# A nanobody against a bacterial DNA-repair methyltransferase, swap by swap

## The target and its site

The target is methylated-DNA–[protein]-cysteine S-methyltransferase from Bacteria; the sequence used here may be a single domain of it. Proteins of this family are best known for repairing alkylated DNA by moving the alkyl group onto one of their own cysteines.

Target sequence: MDFAKIVLEHVSKIPCGKVLTYKELASATGRPRAYRAVGNALHHNPRPLEVPCHRVIKSDGRVGGYIYGSKKKIGLLRQEGIKIEHGRIRNFTK

The binder is a nanobody, a single antibody domain that reaches its target mainly through three loops, CDR1 to CDR3. Residues are numbered sequentially along each chain, not by an antibody scheme.

Starting nanobody: QVQLVESGGGLVQPGRSLRLSCAASGYTLSDEAIAWYRQAPGKQRELVASIDRYDITYYADSVKGRFTISRDNGKNTVYLQMNSLKPEDTAVYYCNVGVENYWGQGTQVTVSS

In silico complex, binder last:
């Protein structure tokens, strides 16, 4: 419970047009190997319009899943100026 | 080769300040989530503070308002400013790059009257 709140609070601060990976978010919230728990916290986000879980992506640049589906996630990211090709952020170097 | 080197620890009286440094060589910290952990004798290692590549920070409740994490990209270094130190802050402090799971050797902080 407290971990999920910490994760969502951190995600709420990610700027528009920027992304973090699940690994980075796990590290920043104190459980660096808890990728699944981070994913669960994002999947059960009660406020998807307020907390921008679409800005959390996979470490290889693939956009990954989203509570409203991958197509919606890609659309939101593109609206923020992020270029995506074949489900992957273009020129991703993280 | 990649190295994280912590420094700045020491023995201080309660209420004093210390500034810890974590200097990296062999890669760039500015694109990383960097964390300070601490481990007191007989206790599990705990997260103290973290900073991500957008300078979004997190602090454990026990240190909020007293500790500040910061980054100097020009020196490839992350700092932990520790004010109003308490005996409960006594621990070995470690710098960590969580994505790559790199750890420094640790620096001892002892707060004792």
């Amino acid at each position: 419970m407290d971990f999920a709140k910490i994760v969502l609070e951190h995600v709420s601060k990610i700027p528009c047009g920027k992304v973090l990976t699940y690994k980075e978010l796990a590290s920043a919230t104190g459980r660096p190997r808890a990728y699944r728990a981070v994913g669960n916290a994002l999947h059960h986000n009660p406020r998807p319009l307020e907390v921008p879980c679409h800005r959390v992506i996979k470490s290889d640049g693939r956009v990954g899943g989203y509570i409203y589906g991958s197509k919606k996630k890609i659309g939101l990211l593109r609206q923020e100026g992020i270029k995506i090709e074949h489900g992957r952020i273009r020129n991703f170097t993280k | 080769q990649v190295q994280l080197v912590e420094s700045g620890g020491g023995l201080v009286q309660p209420g004093r300040s210390l500034r810890l440094s974590c200097a990296a060589s062999g890669y760039t910290l500015s694109d990383e989530a960097i964390a300070w952990y601490r481990q007191a004798p007989g206790k599990q290692r705990e997260l103290v503070a973290s900073i991500d590549r957008y300078d979004i920070t997190y602090y454990a409740d026990s240190v909020k308002g007293r500790f500040t994490i910061s980054r100097d990209n020009g020196k490839n270094t992350v700092y932990l400013q520790m004010n109003s130190l308490k005996p409960e802050d006594t621990a070995v402090y470690y710098c960590n790059v969580g994505v790559e799971n790199y750890w420094g050797q640790g620096t001892q902080v002892t707060v004792s009257s």

The site on the target combines helix residues (Ile6, His10, Lys13, Lys23, Glu24, Ser27, Ala28, Thr29) with loop residues (Ile14, Pro15, Lys18, Val19, Leu20, Gly30, Pro32, Thr93, Lys94). It offers greasy patches, several positive lysines and one acid, Glu24. In the starting design, CDR2 of the binder covers much of this surface. Binder Leu47, from the framework, rests on target Gly30, and binder Val99, from CDR3, sits against target Lys23 and Glu24.

Structures and rankings alike are computed, so experiments could tell a different story.

## CDR1 at position 31

The first variant puts asparagine in place of Asp31 in the binder's CDR1. The aspartate's backbone hydrogen-bonds to target Lys94, and its acidic side chain has no listed contact of its own.

The variant ranks better than the starting design and becomes the incumbent. In its model the backbone hydrogen bond is gone, and Asn31 makes only slight contact with target Glu24 and Lys94. These contacts do not explain the gain. One possibility is that removing a negative charge near Glu24 eases some repulsion.

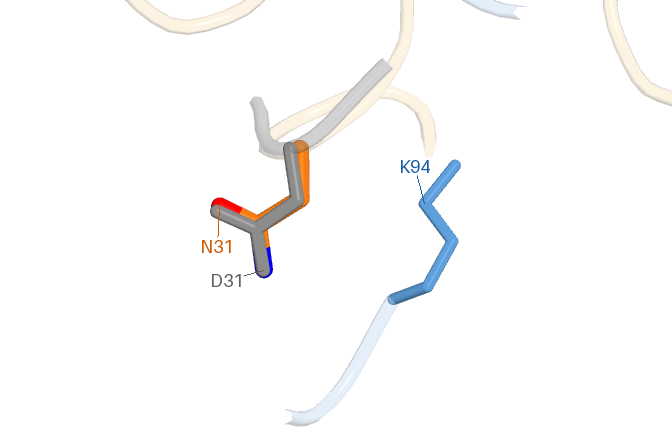
Asparagine in place of binder Asp31, near target Lys94; the old side chain is gray, the new one orange and the target's residues blue. These views use one predicted model apiece and draw its polar contacts as dashes; the description keeps to bonds found in a majority of the models.

## CDR2 from Ile6 to Glu24

Next comes phenylalanine in place of Tyr58, near the end of CDR2. The tyrosine lies against target Ile6, a greasy helix residue. The swap removes the hydroxyl and keeps the ring.

Predicted affinity holds about level, and the incumbent stays. Phe58 rests on Ile6 just as the tyrosine does, which suggests that the hydroxyl contributes little here.

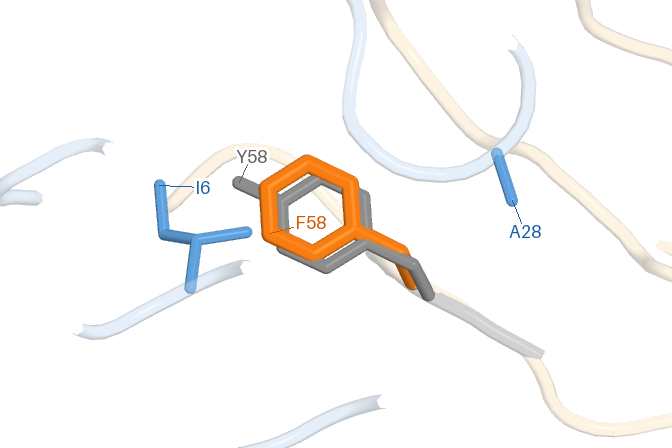
Phenylalanine in place of binder Tyr58, with target Ile6 and Ala28.

Another variant places serine in place of Ile56, in the middle of CDR2. The isoleucine packs against target His10 and Lys13.

This swap is expected to hurt, and the incumbent is kept. Ser56 still touches Lys13 and its side chain hydrogen-bonds to that residue's backbone, but it no longer reaches His10. Nearby, binder Ser50 gains a hydrogen bond to His10 while binder Asp52 loses one. Thr57 gains a backbone hydrogen bond to Lys13, and Tyr58 now touches His10. The new polar contacts do not appear to repay the lost greasy surface.

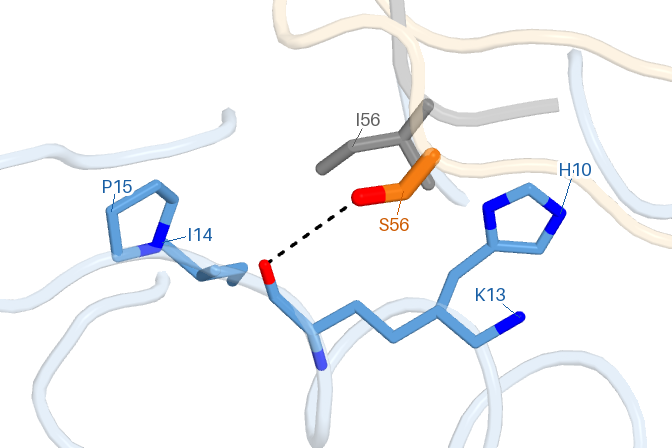
Serine in place of binder Ile56, with target His10, Lys13, Ile14 and Pro15.

The following variant carries aspartate in place of Tyr54. The tyrosine packs against target Lys18, Val19 and Leu20, and its side chain hydrogen-bonds to the backbone of Val19.

It ranks far worse, so Tyr54 remains in the incumbent. The model gives no trustworthy placement for the variant, so there are no new contacts to read. A small charged side chain probably cannot replace the broad ring that covers this loop.

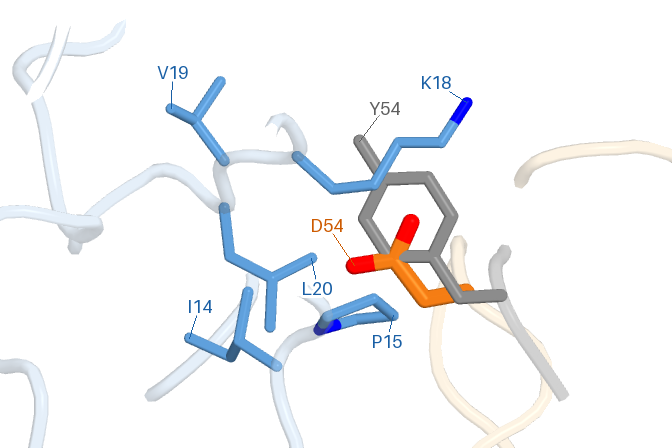
Aspartate in place of binder Tyr54, laid onto the earlier design's pose, with target Ile14, Pro15, Lys18, Val19 and Leu20.

At the neighboring position, phenylalanine goes in place of Arg53. The arginine forms a salt bridge with target Glu24, and its side chain hydrogen-bonds to the backbone of Val19.

Predicted affinity falls a long way, and the incumbent is unchanged. Again the variant's pose is too uncertain to interpret. The likely cost is the positive charge, since phenylalanine has nothing to pair with Glu24.

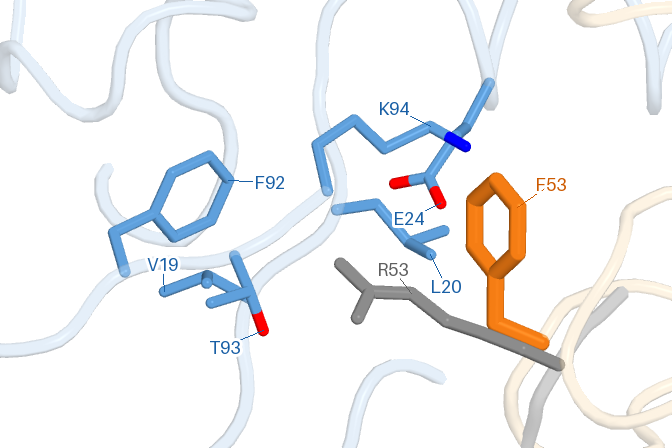
Phenylalanine in place of binder Arg53, laid onto the earlier design's pose, with target Val19, Leu20, Glu24, Phe92, Thr93 and Lys94.

Position 58 is then tested with a larger ring: tryptophan in place of Tyr58, which still rests on target Ile6.

The variant ranks worse and is not carried forward. Trp58 keeps the contact with Ile6 and adds one with Thr29, so the contact list alone does not account for the drop. The extra bulk may fit poorly at this spot.

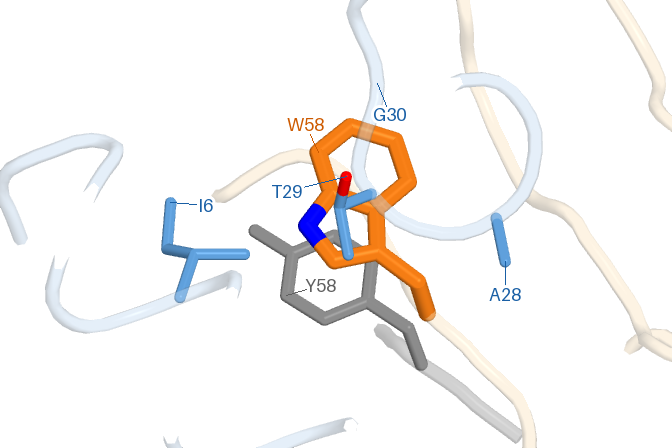
Tryptophan in place of binder Tyr58, with target Ile6, Ala28, Thr29 and Gly30.

## CDR2 from the Lys18 loop to Thr29

Here tryptophan goes in place of Tyr54. The tyrosine covers target Lys18, Val19 and Leu20 and holds the Val19 backbone through a side-chain hydrogen bond.

The swap is expected to help, and this variant becomes the incumbent, now with Asn31 and Trp54. The tryptophan packs on Lys18 and Leu20 and keeps a side-chain hydrogen bond to the backbone of Val19, though it no longer packs on Val19 itself. A plausible reason is its larger aromatic surface, which retains the polar contact.

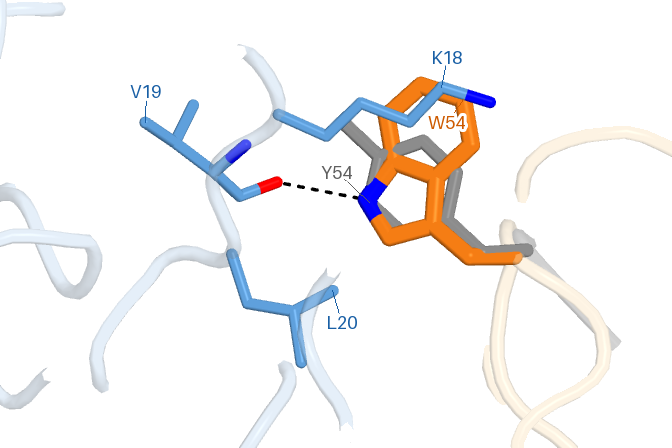
Tryptophan in place of binder Tyr54, with target Lys18, Val19 and Leu20.

Lysine in place of Ile56 follows. In the new incumbent the isoleucine touches target His10, Lys13 and Ile14.

Predicted affinity drops sharply, and the incumbent stands. The variant has no reliable modelled pose. A positive side chain so close to Lys13 would probably be repelled, and it also gives up greasy surface.

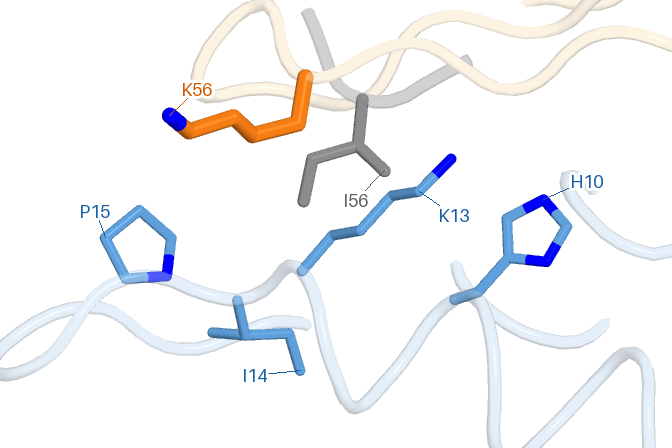
Lysine in place of binder Ile56, with target His10, Lys13, Ile14 and Pro15.

Another variant has leucine in place of Tyr58, trading the ring that lies on target Ile6 for a smaller, branched greasy chain.

It ranks about the same as the incumbent, which is retained. Leu58 rests on Thr29 instead of Ile6, while binder Leu47 loses its own contact with Thr29. Position 58 seems to accept a greasy side chain of modest size, with or without a ring.

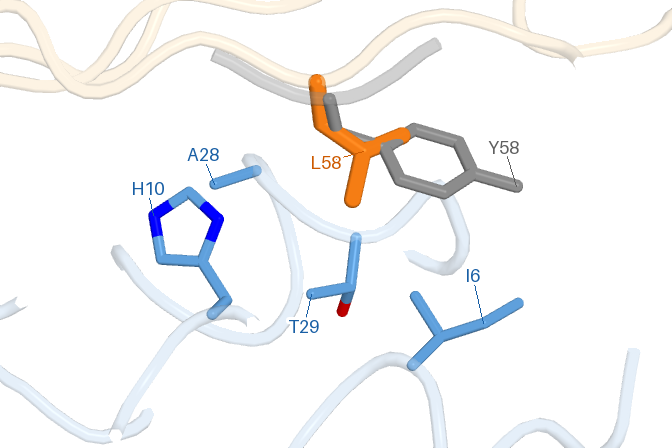
Leucine in place of binder Tyr58, with target Ile6, His10, Ala28 and Thr29.

Tryptophan in place of Arg53 comes next. In the incumbent the arginine packs on target Leu20 and Lys94 and pairs with Glu24, although its positive charge also lies close to that of Lys94.

The variant ranks far worse, and Arg53 stays. No dependable pose emerges for Trp53. Even a large aromatic ring, it seems, does not make up for the lost pairing with Glu24.

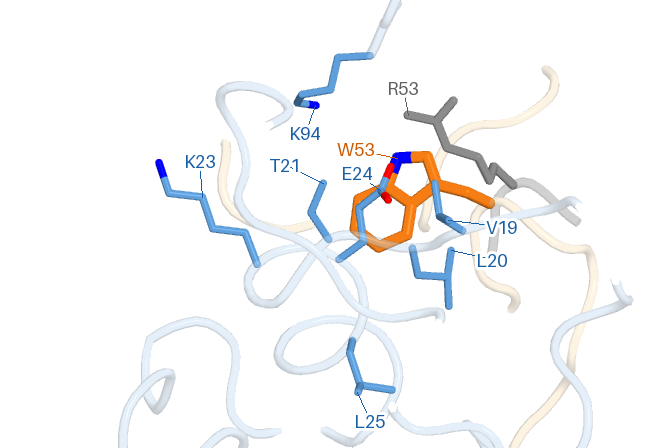
Tryptophan in place of binder Arg53, laid onto the earlier design's pose, with target Val19, Leu20, Thr21, Lys23, Glu24, Leu25 and Lys94.

Phenylalanine in place of Tyr58 is now tried again, this time beside Trp54. The tyrosine's contact is still target Ile6.

There is no real change in rank, and the incumbent holds. Phe58 keeps the Ile6 contact, and the backbone of binder Gly98 gains a hydrogen bond to target Ser27. The result agrees with the earlier test: the hydroxyl appears dispensable.

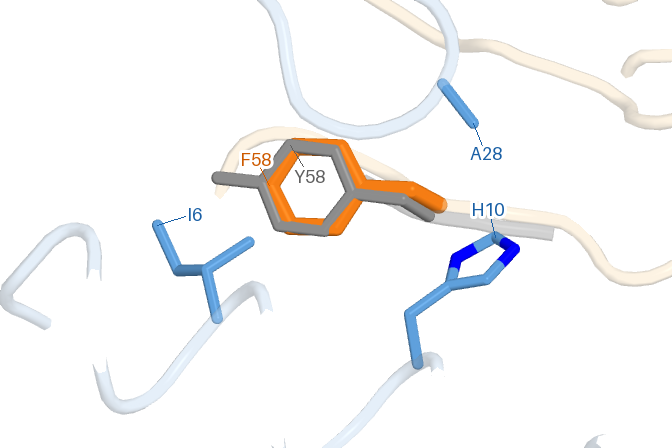
Phenylalanine in place of binder Tyr58 in the Trp54 design, with target Ile6, His10 and Ala28.

## CDR2 around His10, Ala28 and Glu24

Ser50 sits at the start of CDR2, where it packs on target Ala28 and its side chain hydrogen-bonds to that residue's backbone. The variant has aspartate in place of Ser50.

The swap is expected to hurt badly, and the incumbent remains. Asp50 turns to His10, packing on it and hydrogen-bonding to it, while Asp52 loses its own hydrogen bond there. Binder Leu47 drops its contacts with Thr29 and Gly30. There are gains too: Tyr37 hydrogen-bonds through its side chain to the backbone of Ser27, Ile56 touches Pro15, and the backbone of Thr57 bonds to Lys13. A likely cost is losing the small, neutral side chain that suits Ala28.

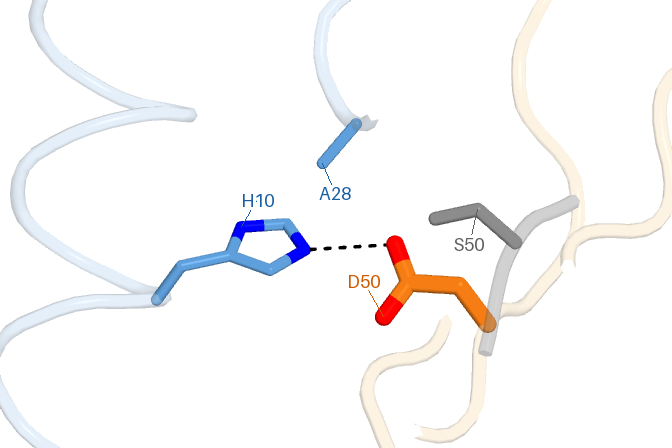
Aspartate in place of binder Ser50, with target His10 and Ala28.

Tyrosine in place of Ile56 tests an aromatic ring where the isoleucine packs on target His10, Lys13 and Ile14.

Predicted affinity falls heavily, and Ile56 is kept. The variant cannot be placed with confidence. Tyrosine is bulkier and more polar than isoleucine, and either property may be the problem.

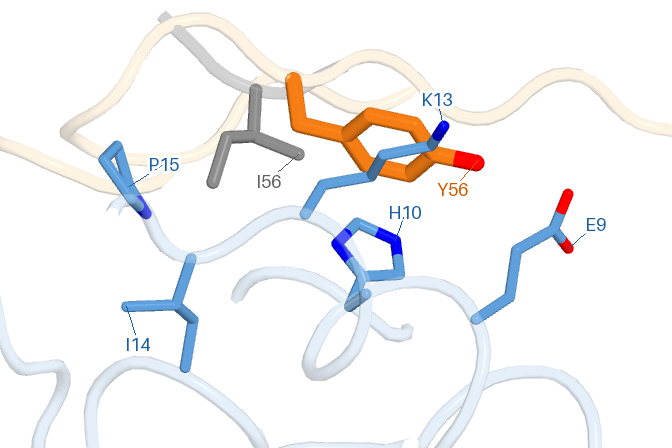
Tyrosine in place of binder Ile56, with target Glu9, His10, Lys13, Ile14 and Pro15.

The next variant has asparagine in place of Asp52. The aspartate hydrogen-bonds to target His10 and packs on Leu20. The swap barely alters size but removes the negative charge.

It ranks far worse, leaving the incumbent in place. Asn52 still packs on Leu20 but loses the bond to His10. Around it, Arg53 loses contact with Leu20, and Ile56 loses both His10 and Ile14. Two small gains appear, a backbone hydrogen bond from Asn31 to Lys94 and a contact between Tyr58 and His10. The acid's charge probably matters to the His10 contact.

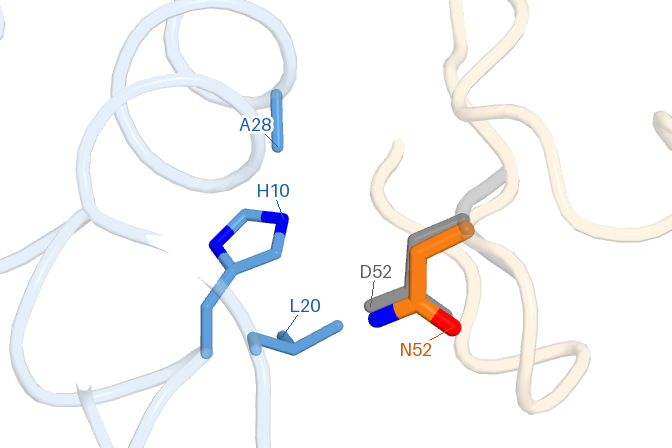
Asparagine in place of binder Asp52, with target His10, Leu20 and Ala28.

Serine in place of Arg53 removes both the length and the charge of a side chain that packs on target Leu20 and Lys94 and pairs with Glu24.

The variant ranks far worse and is set aside. Its pose is not reliable enough to describe. Serine is too short and carries no charge to answer Glu24, which is the likely loss.

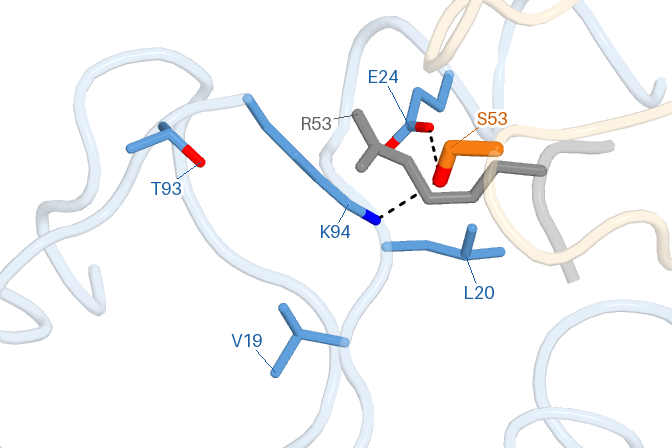
Serine in place of binder Arg53, with target Val19, Leu20, Glu24, Thr93 and Lys94.

## CDR1 beside the Glu24 helix

Valine in place of Ala33 enlarges a small CDR1 side chain. The alanine only grazes target Glu24, Ser27 and Ala28.

Predicted affinity rises strongly, and the variant becomes the incumbent. Val33 now packs firmly on the same three residues. The extra greasy surface probably fills space that alanine leaves thinly covered.

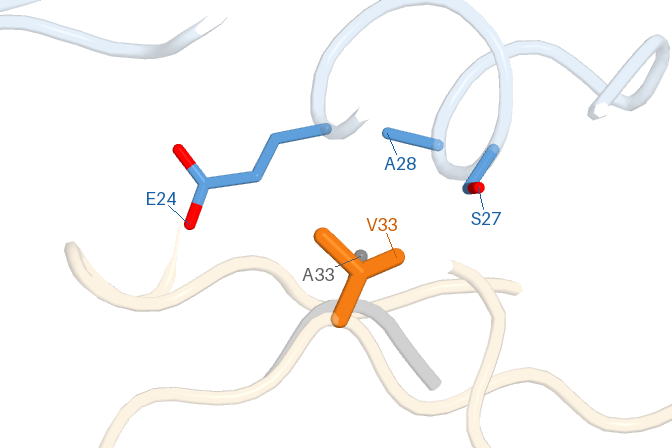
Valine in place of binder Ala33, with target Glu24, Ser27 and Ala28.

## The complete interface

The best design overall carries Asn31, Val33 and Trp54, and it ranks far better than the starting nanobody in the predictions. Its modelled interface is confident.

Best design: QVQLVESGGGLVQPGRSLRLSCAASGYTLSNEVIAWYRQAPGKQRELVASIDRWDITYYADSVKGRFTISRDNGKNTVYLQMNSLKPEDTAVYYCNVGVENYWGQGTQVTVSS

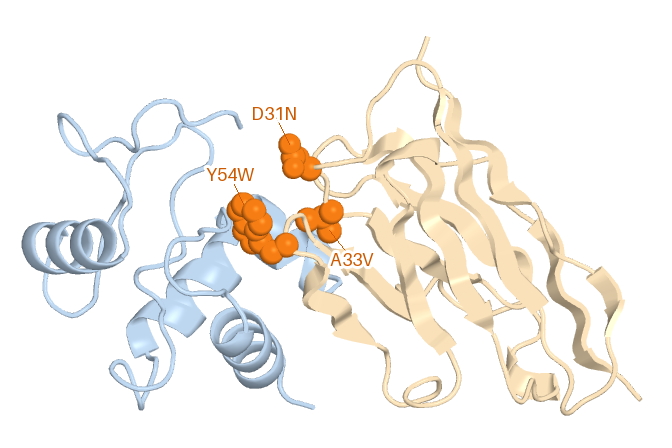
The whole final complex, with the target pale blue, the binder pale orange and the side chains that differ from the start shown as orange spheres.

## What this target wants from a binder

The predictions favor a CDR2 with a distinct job at each position. Position 53 needs arginine to pair with target Glu24; phenylalanine, tryptophan and serine all rank far worse. Position 54 wants a broad aromatic side chain over Lys18 and Leu20 that also bonds to the Val19 backbone, with tryptophan ahead of tyrosine and aspartate to be avoided.

Position 56 favors isoleucine against His10, Lys13 and Ile14. Serine costs some predicted affinity, while lysine and tyrosine cost far more. Position 52 favors aspartate facing His10, and asparagine is a poor substitute. Position 50 favors small, neutral serine beside Ala28 over aspartate.

Position 58 is more forgiving. Tyrosine, phenylalanine and leucine rank about alike, but tryptophan is worse.

In CDR1, valine at position 33 is strongly favored over alanine against Glu24, Ser27 and Ala28. Asparagine at position 31 is favored over aspartate, for reasons the contacts leave unclear. Binder Leu47 and Val99 also touch the target, but no swap tests them, so their importance remains open.